Design review: a helical minibinder for a PadR domain

A tryptophan on a strand, near a glycine-proline-proline loop and an arginine-rich helix, marks this site on the PadR N-terminal domain-containing transcription regulator from Chloroflexota. The binder has 89 residues in two helices. All structures and binding changes here are a computer model's predictions, and none is measured.

Target sequence: MPRHKRGWSIEGGHRREKRRTPLTVALVEPALLFLINKKERHGYALITALKELGITSIHPSVVYRTLRHMEALGWIDSEWDTENVQGPPRKVFKLSEQGKAAHQTWQEELAKAQKSIHILLEPASEK

Starting binder: HSELEKLEEELEKLEEELEEFEEELEELEEKWSKVYKDKKKNDNSEAEKKLENLTKEMKEIFKEMDKVLDEMDKVEEEYDKVEEEMENQ

Predicted structure:
């Protein structure tokens, strides 16, 4: 298996992101809760998984800062996976009970947003 | 706006620092993997100490990255304040 970079490189030299909340940036927090809820993940695995979800063109600093904010809120815990594991030691993130509740709340909000987005995307006619 | 432009430049510098730390971590991970491979073939206490030292170095780099991220949060807060002031004119 090839060694992964940390899943971030500056593509196209576009470092200037608006700090408003574009839709993609707004999805980072719920996506991270979703991914960590499925299984414990290293930081680089989370960045890769976000891209697979279609959340791209996000600077890794946004991901790292989001993780730090979630940890400060008590939603996730981090610990070093330093035991006899396969591969270098890495910081692993786990969902706390508060994090599971936050994930569920986000699932409900996303369901509401999905309804709105569906309506916005409907053609003016039934064709 | 000159003030927003200065803050964007500051964020770019901090992002470059973060990238440099990421590169350093990649190098440490490669060294760790090589030492681990050698230990697996020929277990010895020297290899075990090297792995512990490399792990310690990785943890120190993460501490430095946290400092850079703290500074980025501060610059972004300032950016938001300036942007809000411009909207209230």

At the start, binder Trp32 lies against the target's Gly87–Pro89 loop, Phe62 against target Trp80, and Leu69 against target Tyr64, Arg65 and Arg68. Acidic side chains on the second helix pair with those arginines. Each variant is built on and compared with the incumbent, the best design so far, which changes only when a variant beats it.

1. What E29M with W32N does to predicted binding is weaken it. Binder Glu29 touches target Pro88 and Trp32 covers Gly87, Pro88 and Pro89, but the variant cannot be placed reliably on the target. Losing a broad ring against prolines is a plausible cause, though the mutations are not separated.

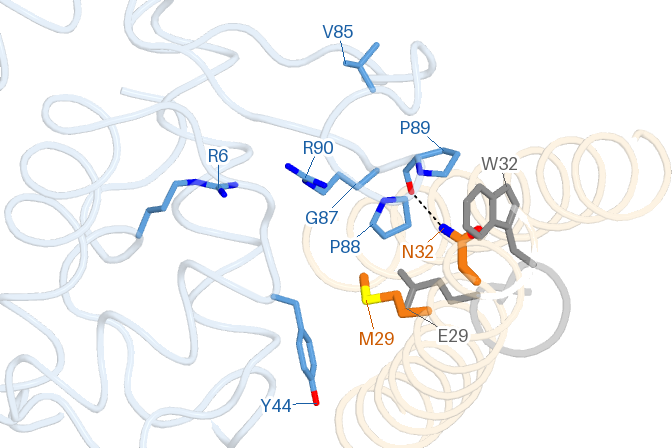
W32N and E29M near target Gly87, Pro88, Pro89 and Arg90, with old side chains gray, new ones orange and target residues blue. Only one of the repeated predictions is pictured each time, with dashes for its possible hydrogen bonds; a bond that most other predictions lack is treated as absent in the text.

2. F62D with E76Q strengthens modelled binding. Binder Asp62 keeps the phenylalanine's contact with target Trp80 and adds a salt bridge to Lys91. As the binder repositions, Gln76 gives up the glutamate's bridge to target Arg65 and rests against Arg15. An acid beside a lysine makes chemical sense, but either mutation could be responsible. Both carry forward.

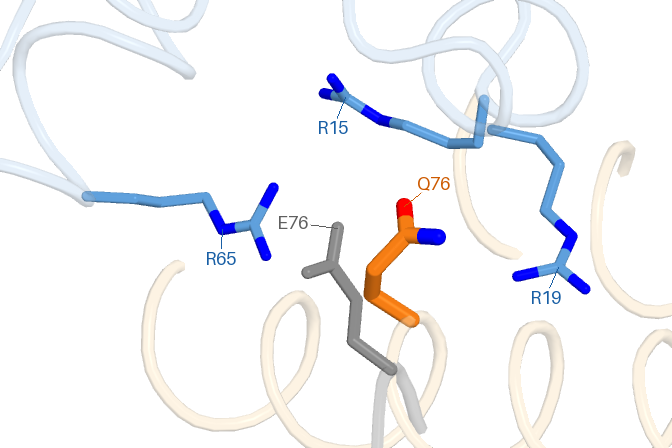
E76Q with target Arg15, Arg19 and Arg65.

3. Adding K59F should make binding about the same. Binder Lys59 and its replacement both lean on target Trp80. The lysine's hydrocarbon stem apparently serves as well as a ring, and the incumbent stays.

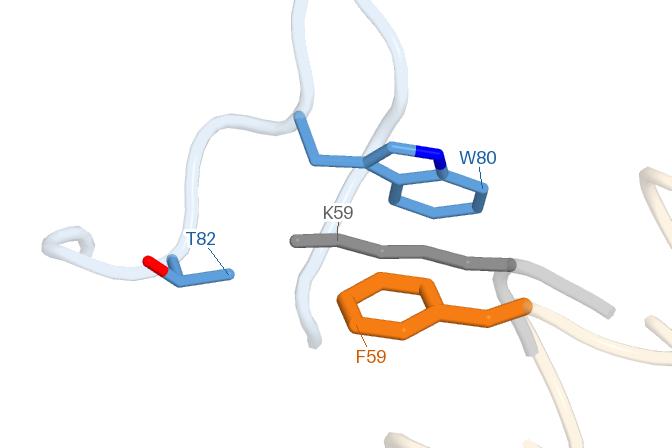
K59F with target Trp80 and Thr82.

4. Flagging E22K: predicted binding is probably indistinguishable from the incumbent's. Binder Glu22 touches and hydrogen-bonds to target Tyr64, whereas Lys22 finds no lasting partner in a shifted pose. That hydrogen bond seems dispensable. The mutation is not kept.

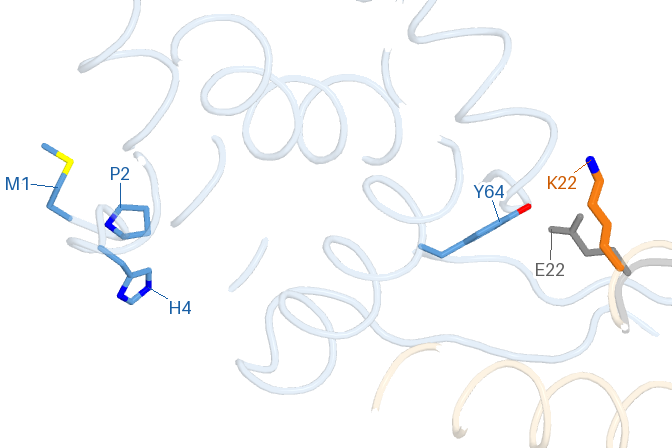
E22K with target Tyr64, Met1, Pro2 and His4.

5. E26W yields a binder computed to be roughly equivalent to the incumbent. The pose moves, but neither side chain at binder position 26 holds a contact with the target, so the large ring has nothing evident to contribute. Glu26 stays.

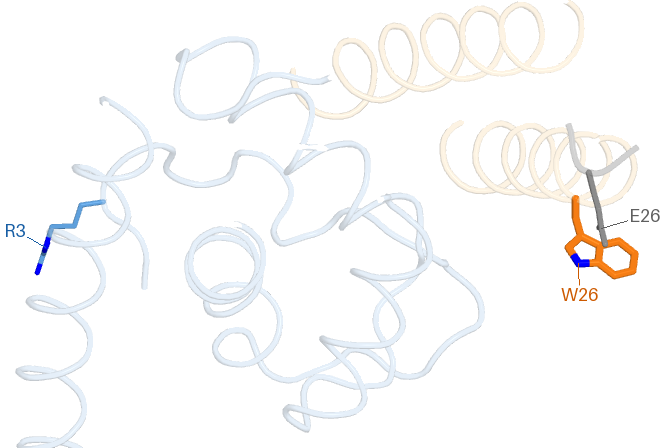
E26W with target Arg3.

6. E12Q together with W32S is predicted to weaken binding. Binder position 12 is off the interface either way, while Ser32 only grazes target Pro88 and Pro89. The pose shifts, Glu29 loses target Pro88 and Arg90, and Glu22 loses its hydrogen bond to Tyr64. New contacts, from binder Tyr36 to the loop and Glu26 to target Tyr44, do not compensate. As in variant 1, removing the tryptophan is the likely cause.

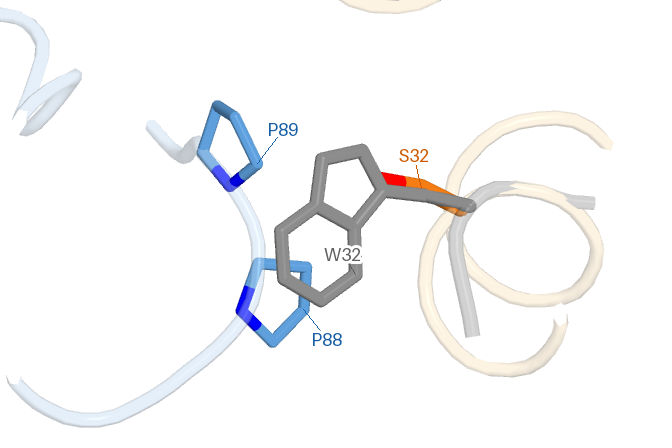
W32S with target Pro88 and Pro89, the old binder laid onto the new pose.

7. L69N loosens modelled binding. Binder Leu69 spans target Tyr64, Arg65 and Arg68, but Asn69 reaches only Arg68. The binder moves, and its first helix loses contacts with target His59 and Ser61 and the hydrogen bond to Tyr64. A nonpolar side chain against the tyrosine ring and arginine stems appears to help seat both helices. Leu69 stays.

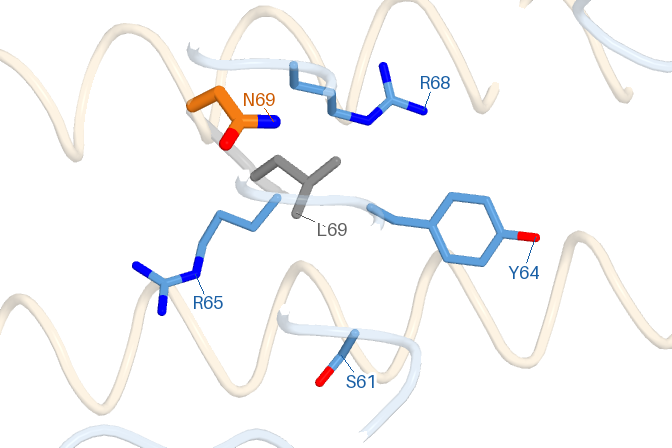
L69N with target Ser61, Tyr64, Arg65 and Arg68.

8. Adding L25Y and E83Q should leave binding much as it is. Unlike the leucine, binder Tyr25 reaches target Trp80 and hydrogen-bonds to the Pro89 backbone, in an altered pose. Gln83 loses the glutamate's faint contact with target Arg16 and Arg19. The effects may cancel or both be small, and neither mutation is kept.

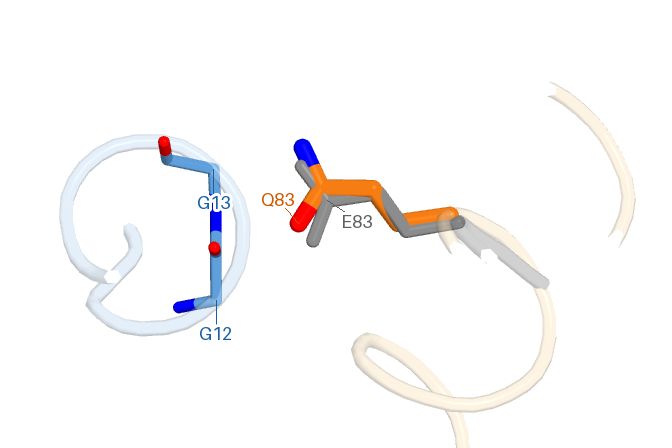
E83Q with target Gly12 and Gly13, the old binder laid onto the new pose.

9. Flagging E15K with K59F: probably level with the incumbent in predicted binding. Binder Lys15 touches target His59 as the glutamate does, and Phe59 again meets target Trp80. The side chains change but their partners do not, and the incumbent stands.

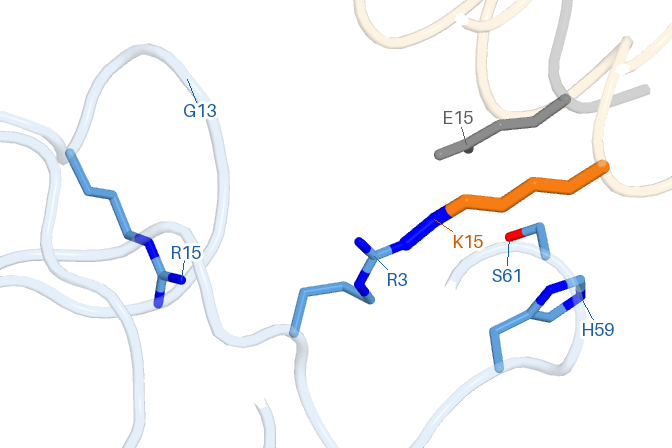
E15K with target Arg15, His59 and Ser61.

10. E22H with K59R yields a design expected to bind about as well as the incumbent. Binder His22 preserves the hydrogen bond to target Tyr64 and also reaches Pro60, while Arg59 stays against Trp80. The pose adjusts, bringing binder Leu18 to target Tyr64 and taking Met72 off Ser61. With no net gain, both mutations are dropped.

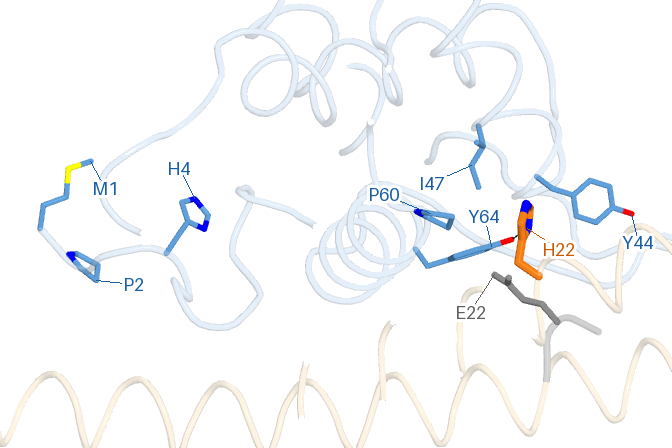
E22H with target Tyr44, Pro60 and Tyr64.

11. What M58W does to computed binding is weaken it. Binder Met58 rests against target Pro89, whereas Trp58 meets Trp80 instead and the pose shifts. A rigid, bulky ring probably fits beside the loop less well than the flexible methionine, which stays.

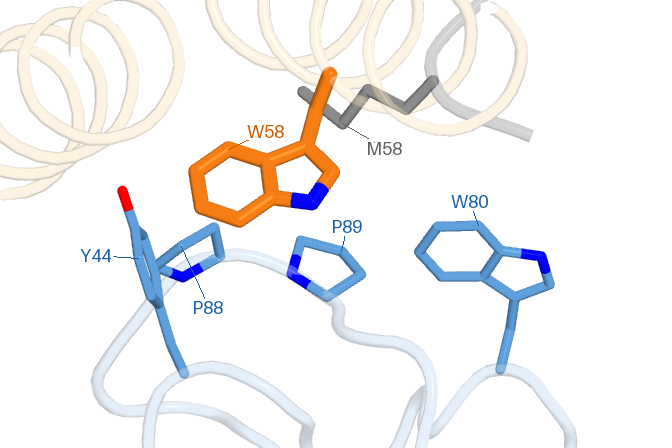
M58W with target Trp80, Pro88 and Pro89.

12. L11Y strengthens predicted binding. Binder Leu11 has no persistent target contact, but Tyr11 hydrogen-bonds to target Arg65 as the binder resettles. The longer side chain and its hydroxyl seem to bring an idle position into the interface. This variant becomes the incumbent.

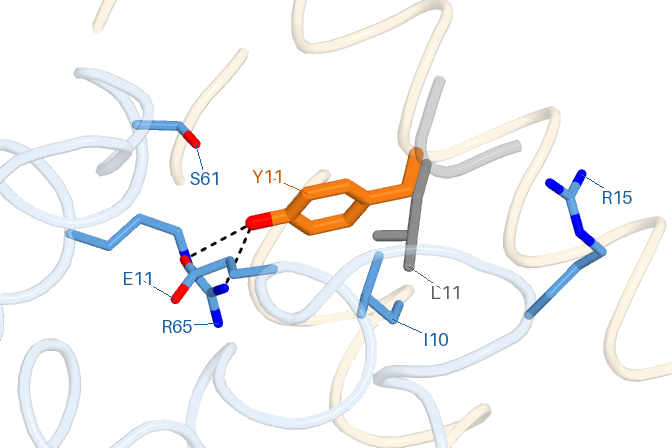
L11Y with target Ile10, Glu11 and Arg65.

13. Adding E15K should make binding tighter. Binder Lys15 keeps the contact with target His59 and exchanges the glutamate's hydrogen bond to Ser61 for a salt bridge with target Glu11. Binder Asp66 and Asp73 also settle against target Arg68 and His69, respectively. Variant 9 shows no gain from this mutation, but it includes K59F and lacks Tyr11, so the benefit may depend on context. Lys15 carries forward.

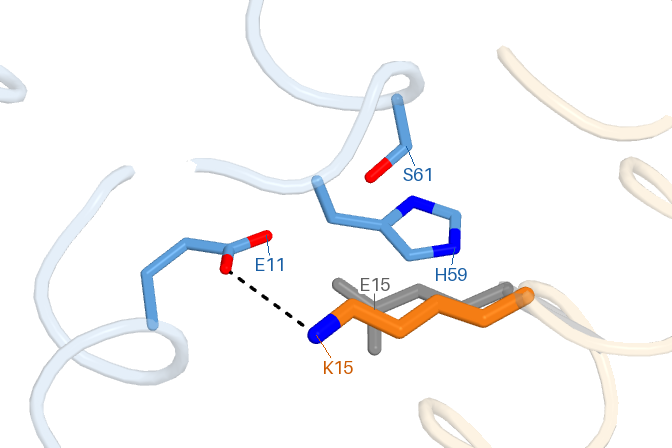
E15K with target Glu11, His59 and Ser61.

14. Flagging K15Q with S45D: modelled binding is probably no different from the incumbent's. Binder Gln15 still touches target His59 and swaps the Glu11 bridge for a hydrogen bond to Ser61. Position 45 stays off the interface, while binder Leu18 gains target Tyr64 and Gln76 gains Arg65. The bridge thus looks replaceable, and shedding the acid may matter as much as adding a positive charge. The incumbent stays.

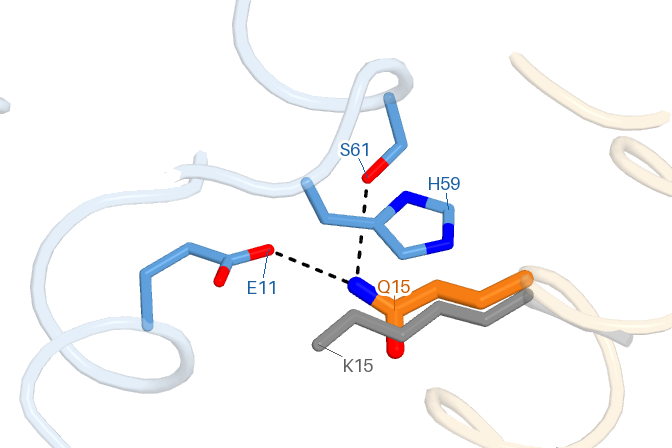
K15Q with target Glu11, His59 and Ser61.

15. E22L with D66N yields a tighter binder in the prediction. Binder Leu22 gives up the hydrogen bond to target Tyr64 but lies against both its ring and Pro60, a surface suited to a nonpolar side chain. Asn66 still touches target Arg68 without the salt bridge, and binder Met65 comes against Tyr64. Better nonpolar packing may outweigh the lost polar bonds, though neither mutation is tested alone. Both carry forward.

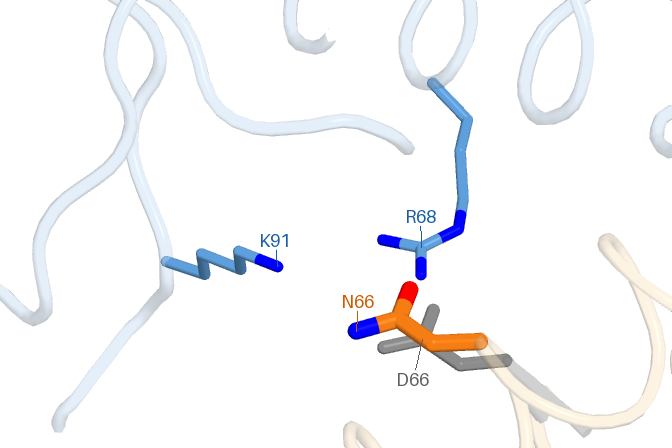
D66N with target Arg68 and Lys91.

16. L22V combined with N66H is predicted to weaken binding sharply. The shorter binder Val22 loses target Pro60 and only brushes Tyr64. His66 leaves target Arg68 to hydrogen-bond with Lys91, and binder Asp73 no longer lies against His69. Since variant 4 tolerates losing contact at position 22, albeit in an earlier design, the histidine may bear much of the cost. Both mutations are dropped.

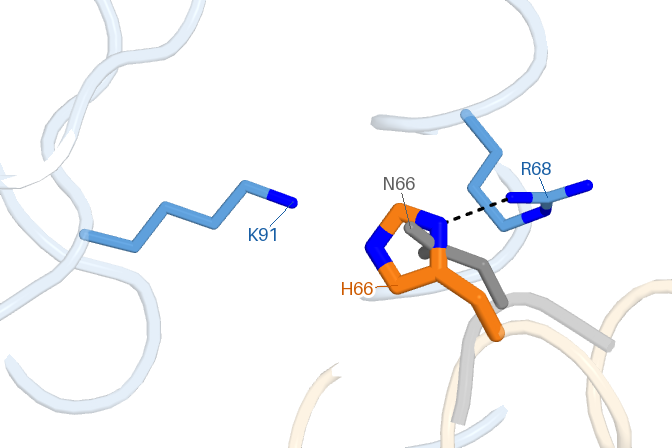
N66H with target Arg68 and Lys91.

17. L18F leaves computed binding essentially as is. Binder Leu18 touches target Ser61, and Phe18 extends this to Pro60 and Tyr64. Binder Glu8, Lys15 and Leu22 also pick up target His14, Glu11 and Tyr44, respectively. The contacts do not explain the lack of gain, and the incumbent stays.

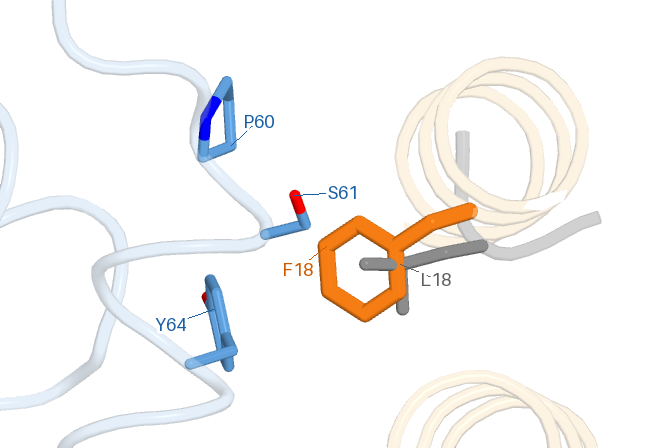
L18F with target Pro60, Ser61 and Tyr64.

18. Adding E26F and D73Q should make binding much weaker. Binder Asp73 forms a salt bridge with target Arg65 and hydrogen-bonds to His69, whereas Gln73 merely skims Arg65. The pose shifts and binder Leu22 comes off target Pro60. Position 26 remains out of contact and tolerates a ring in variant 5, so losing the aspartate is the likelier cause. Neither mutation is kept.

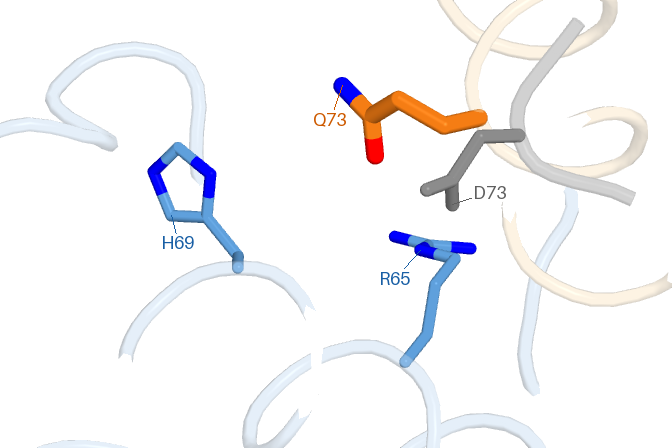
D73Q with target Arg65 and His69.

The best design overall is variant 15, carrying L11Y, E15K, E22L, F62D, D66N and E76Q. It is predicted to bind far better than the starting binder, and its interface is modelled with confidence.

Final binder: HSELEKLEEEYEKLKEELEEFLEELEELEEKWSKVYKDKKKNDNSEAEKKLENLTKEMKEIDKEMNKVLDEMDKVQEEYDKVEEEMENQ

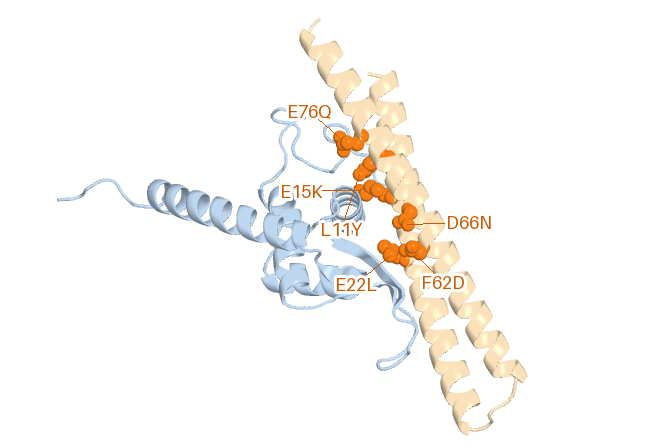
The whole final complex, with the target pale blue, the binder pale orange and side chains that differ from the start as orange spheres.

At the target's Gly87–Pro89 loop, the predictions favor a broad aromatic at binder position 32 and a flexible methionine at 58, with Glu29 pairing with target Arg90. Around target Tyr64 they favor nonpolar side chains, above all Leu69, accompanied by Leu22 and Met65.

Among polar contacts, they favor binder Asp73 at target Arg65 and His69, and Tyr11, which in the final model hydrogen-bonds to target Glu11 and Arg65. Binder Asp62 pairs with target Lys91 and Asp70 with Arg68, while neutral Asn66 and Gln76 touch target Arg68 and Ile10, though none of these is tested alone. Once Tyr11 is present, lysine or glutamine appears to suit position 15 better than glutamate. Position 59 accepts lysine, arginine or phenylalanine against target Trp80.

The predictions argue against asparagine at binder position 69 and tryptophan at 58. On evidence from paired mutations, they also disfavor small polar residues at 32, giving up the acid at 73, and combining Val22 with His66. Extra aromatic bulk at 18, 25 or 26 brings no predicted gain, even where it adds contacts.